Side-chain substitutions in a minibinder directed at a DUF503 protein

The target was a DUF503 domain-containing protein from Myxococcia.

Target sequence: MVVGVCQISLSLPGVTSLKAKRSIIRKVLDRTANRFNVSVAEVGQQDAHRQATLGFAVVSGDRRHANSMLDSIAAFVEGSADAVVLDRSTELVSMGDVGDWTD

Starting minibinder sequence: SEEAEALKEFLDVLAKVLEALAERAKSSSPISPLAKGFGLELLKLYEELGVEPSEAVRKRAEEVIKRGKGGDVEKWGESLVAQIIRFLRESR

Predicted starting complex, target first:
């Protein structure tokens, strides 16, 4: 079992208020969670109206599939809002023998 | 019951996930807030099931909760726990 963790920093150049930002980010997170088997949250930049930092986590049987899911999620997030991806950071955590299903 | 026994087995897997996240949280900023939320949710799950976590699990959970930064990360951790349980059920 692999847990893939991704952090994406966004620029929101057309956004002029925190209220407008929160509406956009809520919609992006909700749409992403509805489209993919993914755990989502806003994890940073909550006080900025033109920037957001989003966290994503996926669970998969293998590293290649986990990376593929995170790539698809990132593309969906960028396409779902009038946003520019500033930064993307990915970590994959392998659970060694947690995939031993002889039980 | 069968459901309760399955959930107790999943606690052992979730504890292994906590250990892996806690270790990675020391060296990776993307993992730290997730580990905090996961630790919070895992302790909550133990309480709900009426199961005492081992001293090792309690210590690791307390470590990630104390060390982690971020406002409302509990929802992120709750969602990951649910996702792992779903994965384990589909793998059985």
């Amino acid at each position: 079992m692999v847990v893939g963790v991704c952090q994406i920093s966004l620029s929101l150049p057309g956004v002029t208020s925190l209220k407008a930002k929160r509406s956009i980010i809520r919609k992006v997170l909700d749409r992403t969670a509805n489209r993919f088997n993914v755990s989502v949250a806003e994890v940073g930049q909550q006080d900025a109206h033109r920037q957001a930092t989003l966290g994503f986590a996926v669970v998969s049987g293998d590293r290649r599939h986990a990376n593929s899911m995170l790539d698809s999620i990132a593309a969906f997030v960028e396409g779902s809002a009038d946003a520019v991806v500033l930064d993307r950071s990915t970590e994959l955590v392998s659970m060694g023998d947690v995939g031993d299903w002889t039980d | 019951s069968e459901e309760a026994e399955a959930l107790k087995e999943f606690l052992d897997v979730l504890a292994k996930v906590l250990e892996a996240l806690a270790e990675r949280a020391k060296s990776s900023s993307p993992i730290s807030p997730l580990a905090k939320g996961f630790g919070l949710e895992l302790l909550k799950l133990y309480e709900e099931l009426g199961v005492e976590p081992s001293e090792a699990v309690r210590k690791r959970a307390e470590e990630v909760i104390k060390r982690g930064k971020g406002g409302d990360v509990e929802k992120w951790g709750e969602s990951l726990v649910a996702q792992i349980i779903r994965f384990l059920r589909e793998s059985r």

All structures and binding effects described here were predicted rather than measured, and could be mistaken.

The starting design served as the first template, the design on which substitutions were made and against which they were judged. F87L replaced a phenylalanine in binder helix 4 that lay against target residues M1, V59, S60 and G61. Following this substitution, predicted binding was reduced. Of those partners the leucine reached only M1, suggesting that a branched side chain covered this patch less well than a flat ring.

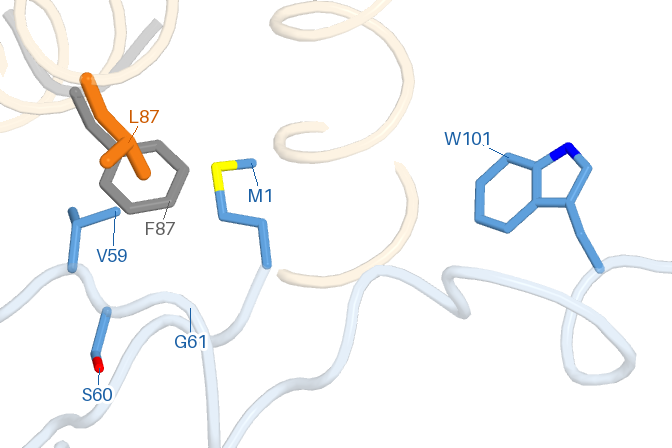
F87L, with the old side chain in gray, the new one in orange and target residues M1, V59, S60, G61 and W101 in blue. These views use one predicted model apiece and draw its polar contacts as dashes; the text goes by what most predictions agree on, which may be fewer bonds.

L80A shortened a helix 4 leucine that rested on target V3 and hydrogen-bonded through its backbone to target S39. Judging by the predictions, it probably impaired binding severely. The alanine only grazed S39, while binder W76 lost its hydrogen bond to the S39 backbone and its contact with target V40. Nonpolar bulk at position 80 thus appeared to help seat the neighbouring residues as well.

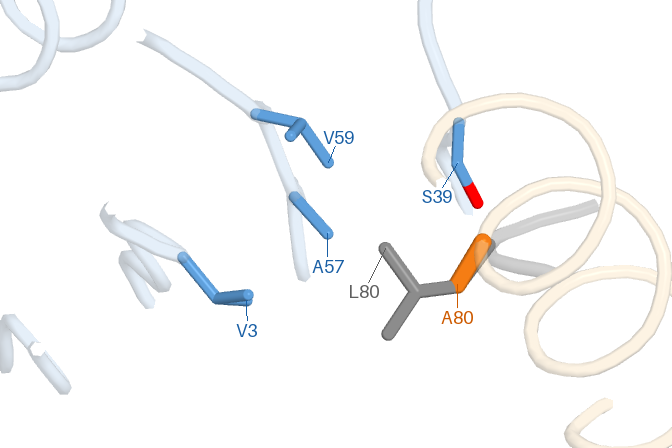
L80A beside target V3, S39, A57 and V59.

V13I/F87A altered a helix 1 valine that merely brushed target M1 and removed the ring covering target M1 and V59 to G61. The pair weakened predicted binding. Neither new residue kept a stable contact with the target. Loss of the ring was a plausible cause, given the result for F87L, but the two substitutions were not tested separately.

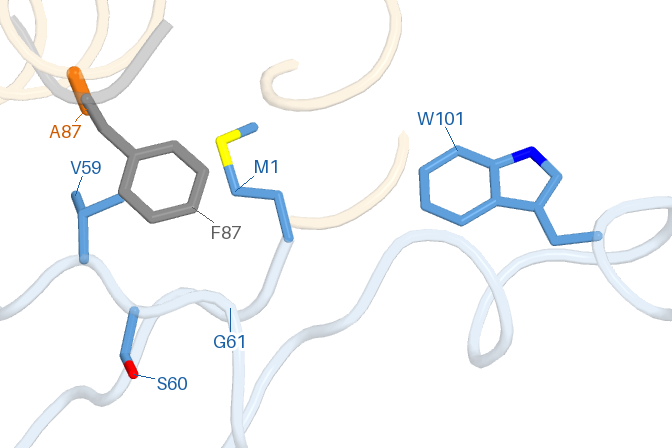
F87A beside target M1, V59, S60, G61 and W101.

F87Q put a polar amide in place of the same ring over target M1 and V59 to G61. The binder carrying it was predicted to underperform the template. The glutamine touched only target V59, and binder Q83 lost a hydrogen bond to the backbone of target A57 and a contact with target V58. A flexible polar chain was presumably a poor replacement for a broad aromatic face.

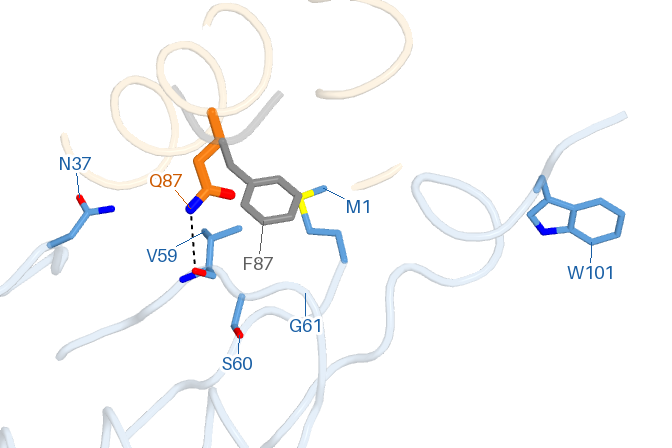
F87Q beside target M1, N37, V59, S60 and G61.

F87Y added a hydroxyl to the ring that met target M1, V59, S60 and G61. Computed binding after this substitution was, tentatively, unchanged, and the template was retained. The tyrosine kept all of these partners, supporting the inference that the ring itself was what mattered.

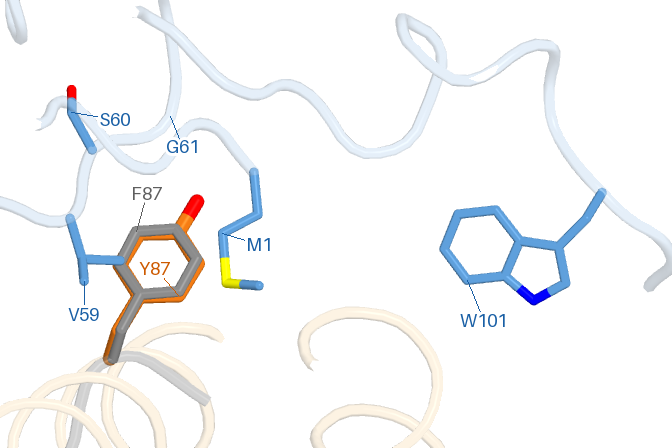
F87Y beside target M1, V59, S60, G61 and W101.

I31N replaced a helix 2 isoleucine lodged against V5 and E91 in the target's strands. Once it was made, the modelled interaction was undermined. The asparagine made no lasting contact with the target, probably because its amide was ill suited to the nonpolar surface offered by a valine and the aliphatic stem of a glutamate.

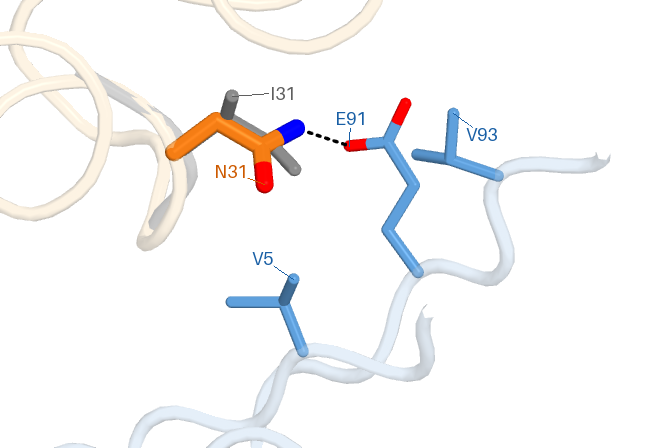
I31N beside target V5, E91 and V93.

V17Y/W76N changed a helix 1 valine that touched target M95 and a helix 4 tryptophan that spread over target V5, S39 to A41, V43 and G55 to A57, hydrogen-bonding to the S39 backbone. Following these substitutions, predicted binding was greatly reduced. The variant could not be placed reliably on the target, so its contacts were unknown. Loss of the large nonpolar indole was a likely contributor, although the bulkier residue at position 17 could also have been responsible.

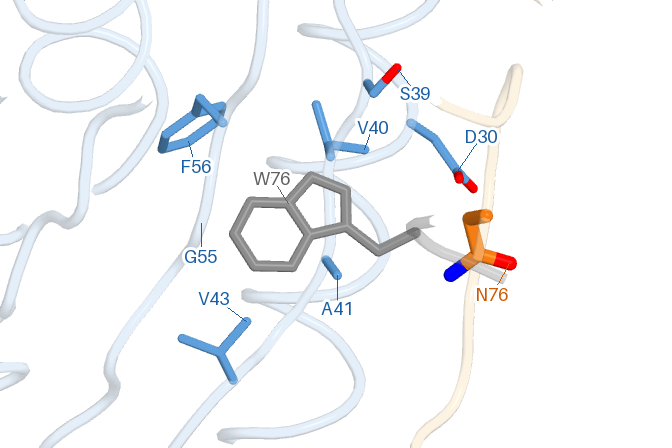
W76N, with the variant laid onto the template's pose, near target S39 to A41, V43, G55 and F56.

L21K placed a positive charge in helix 1, where the leucine had only skimmed target V93. According to the predictions, it probably impaired binding. The lysine lay against target V93 and formed a salt bridge with target D97, but binder V17 and R24 lost their contacts with target M95 and V93, respectively. Other helix 1 contacts were gained, so the contacts alone did not clearly explain the result.

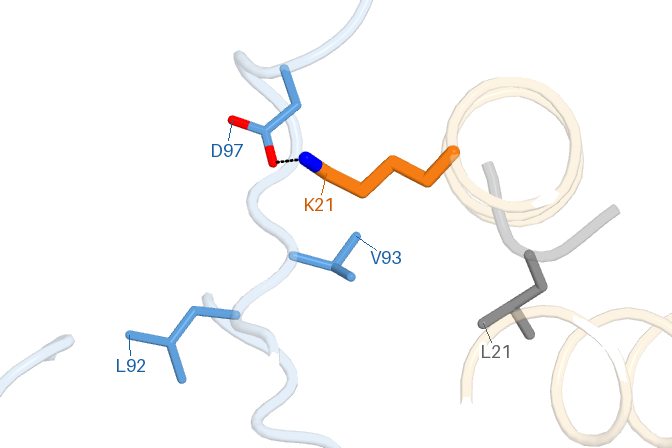
L21K, with the old binder laid onto the new pose, near target L92, V93 and D97.

L80F enlarged the helix 4 leucine that sat on target V3 and made a backbone hydrogen bond to target S39. It strengthened predicted binding, and this variant became the template. The phenylalanine kept both interactions and extended to target A57 and V59, while binder L34 gained target A57 and binder Q83 gained target V38. The ring seemed to cover this group of small nonpolar strand residues more fully than leucine, and far better than alanine.

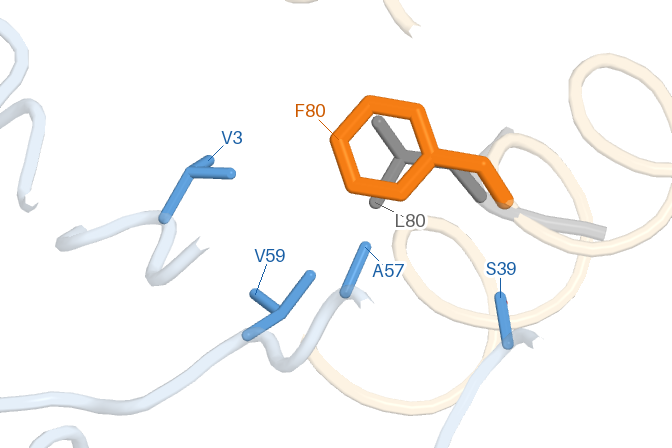
L80F beside target V3, S39, A57 and V59.

G71D introduced a carboxylate at a binder loop glycine that had only glancing contact with target Q46. The binder carrying it matched the template in predicted binding, and the substitution was not kept. The aspartate engaged Q46 no more firmly, suggesting that this position was peripheral to the interface.

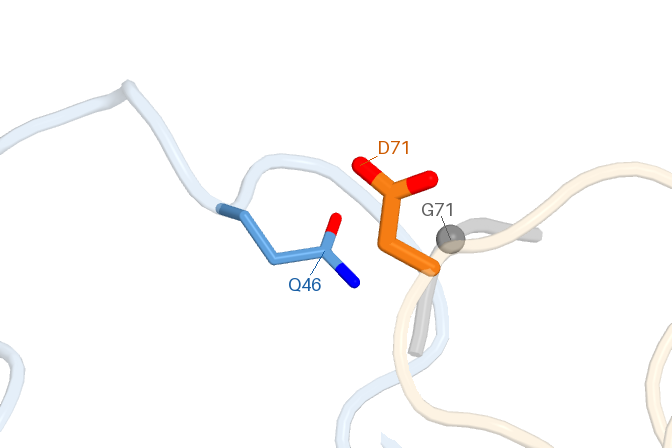
G71D beside target Q46.

K16S/W76R replaced a helix 1 lysine in marginal contact with target M95 and the tryptophan covering target S39 to A41, V43 and G55 to A57. Binding after these substitutions was sharply reduced, at least in prediction. The serine remained marginal, whereas the arginine turned to target L29, formed a salt bridge with target D30 and approached the like charge of target R26. Binder S79 also lost its hydrogen bonds to target S39. A charged side chain probably did not suit the tryptophan's largely nonpolar site, though its effect was not isolated.

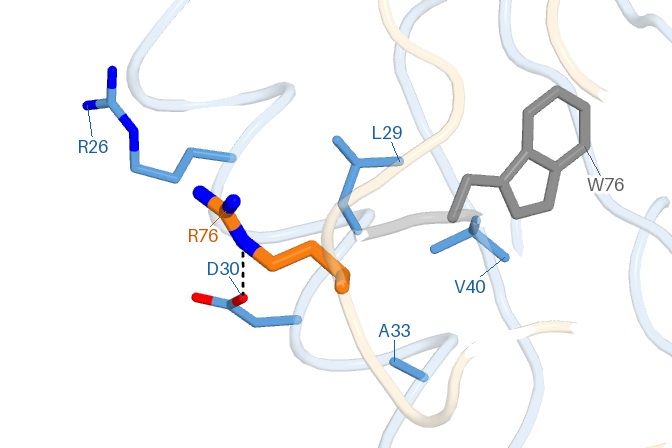
W76R, with the old binder laid onto the new pose, near target R26, L29, D30, A33 and V40.

P33F/F80N exchanged a helix 2 proline touching target V43 and the ring lying on target V3, A57 and V59. Once both were made, the modelled interaction was severely undermined. The new phenylalanine reached target V43 and G55, but the asparagine scarcely met target S39 and A57. The binder shifted, its W76 leaving target S39 and picking up target R26 and L29. As with L80A, lost nonpolar bulk was a likely cause, but a contribution from P33F could not be excluded.

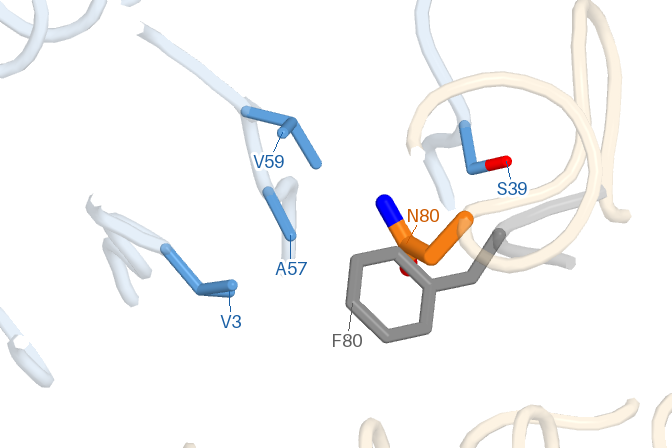
F80N beside target V3, S39, A57 and V59.

W76L set a smaller nonpolar residue in place of the indole that spanned target S39 to A41, V43 and G55 to A57. Following this substitution, predicted binding was essentially unaltered, and the template kept its tryptophan. The leucine held on to target S39, V40 and A41, without the hydrogen bond to S39 or the wider contacts. Nonpolar packing on this short stretch therefore appeared sufficient, at least with binder F80 present.

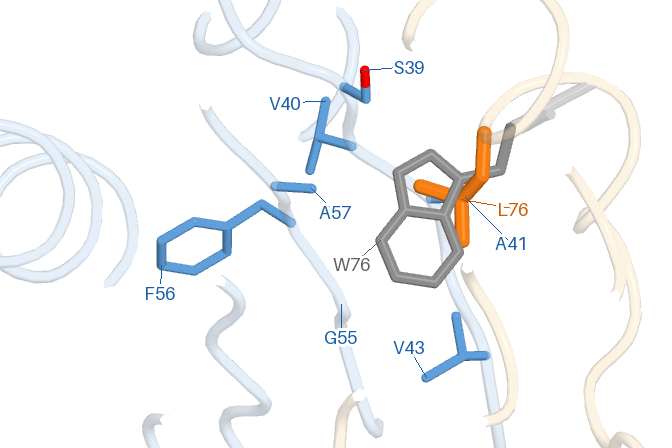
W76L beside target S39 to A41, V43 and G55 to A57.

F87Y was then made on the template carrying L80F, in which binder F87 still covered target M1 and V59 to G61. It probably made no difference to computed binding and was not adopted. The tyrosine again kept the same partners, its hydroxyl apparently neither helping nor hindering.

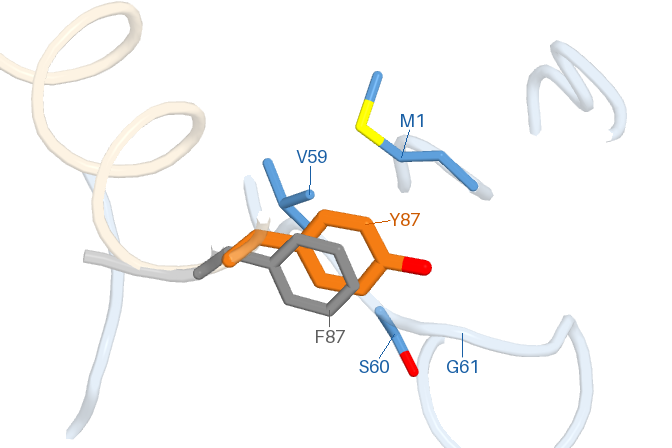
F87Y beside target M1, V59, S60 and G61.

E23V removed a negative charge from a helix 1 position with no persistent target contact. It left predicted binding about the same, and the template stood. The valine likewise stayed clear of the target, so its nonpolar surface presumably had nothing to act on.

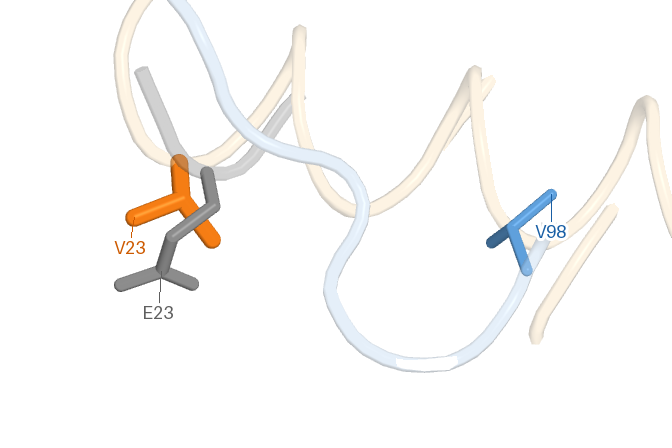
E23V with target V98.

A20Y/F87Y enlarged a helix 1 alanine that touched target M95 and again added a hydroxyl to the ring over target M1 and V59 to G61. The binder carrying both was predicted to outperform the template and replaced it. Binder Y20 lay against target V93, M95 and V98 and hydrogen-bonded to the backbone of target G96, while Y87 kept the phenylalanine's contacts. Binder K16 and V17 gained target V98 and binder V13 gained target G99, although binder F80 lost target V59. Since F87Y alone had been neutral on this template, the gain most likely came from A20Y, which may have helped settle the target's C-terminal loop against helix 1.

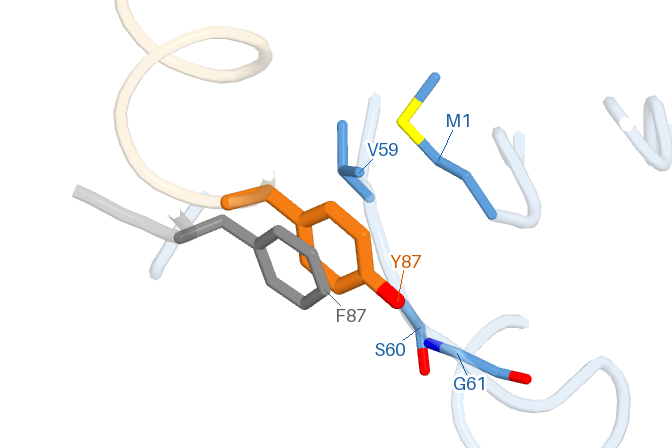
F87Y with target M1, V59, S60 and G61.

The best design overall carried A20Y/L80F/F87Y. It was predicted to bind far better than the starting design, and its interface was modelled with confidence.

Final minibinder sequence: SEEAEALKEFLDVLAKVLEYLAERAKSSSPISPLAKGFGLELLKLYEELGVEPSEAVRKRAEEVIKRGKGGDVEKWGESFVAQIIRYLRESR

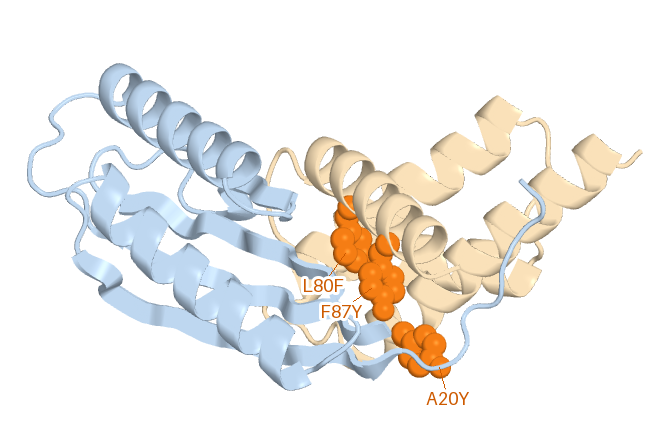
The final complex, with the target in pale blue, the binder in pale orange and the side chains changed by A20Y/L80F/F87Y as orange spheres.

Taken together, the predictions favored a binder that laid nonpolar side chains across the target's strands, chiefly from helix 4. Position 80 did best with phenylalanine over target V3 and A57, and position 87 called for an aromatic ring, either phenylalanine or tyrosine, over target M1 and V59 to G61. Position 76 accepted tryptophan or leucine against target S39 to A41. Among these residues, binder Q83 supplied hydrogen bonds around target S39, although it was never varied. Beyond helix 4, the predictions favored isoleucine over asparagine at position 31, against target V5 and E91, and tyrosine at position 20, against target V93, M95 and V98. They disfavored shrinking position 80, removing the ring at 87, and variants with polar or charged residues at 76 or 80. Neither variant that gained a salt bridge, from position 21 or 76, was favored, and the peripheral substitutions at 23 and 71 brought no predicted benefit.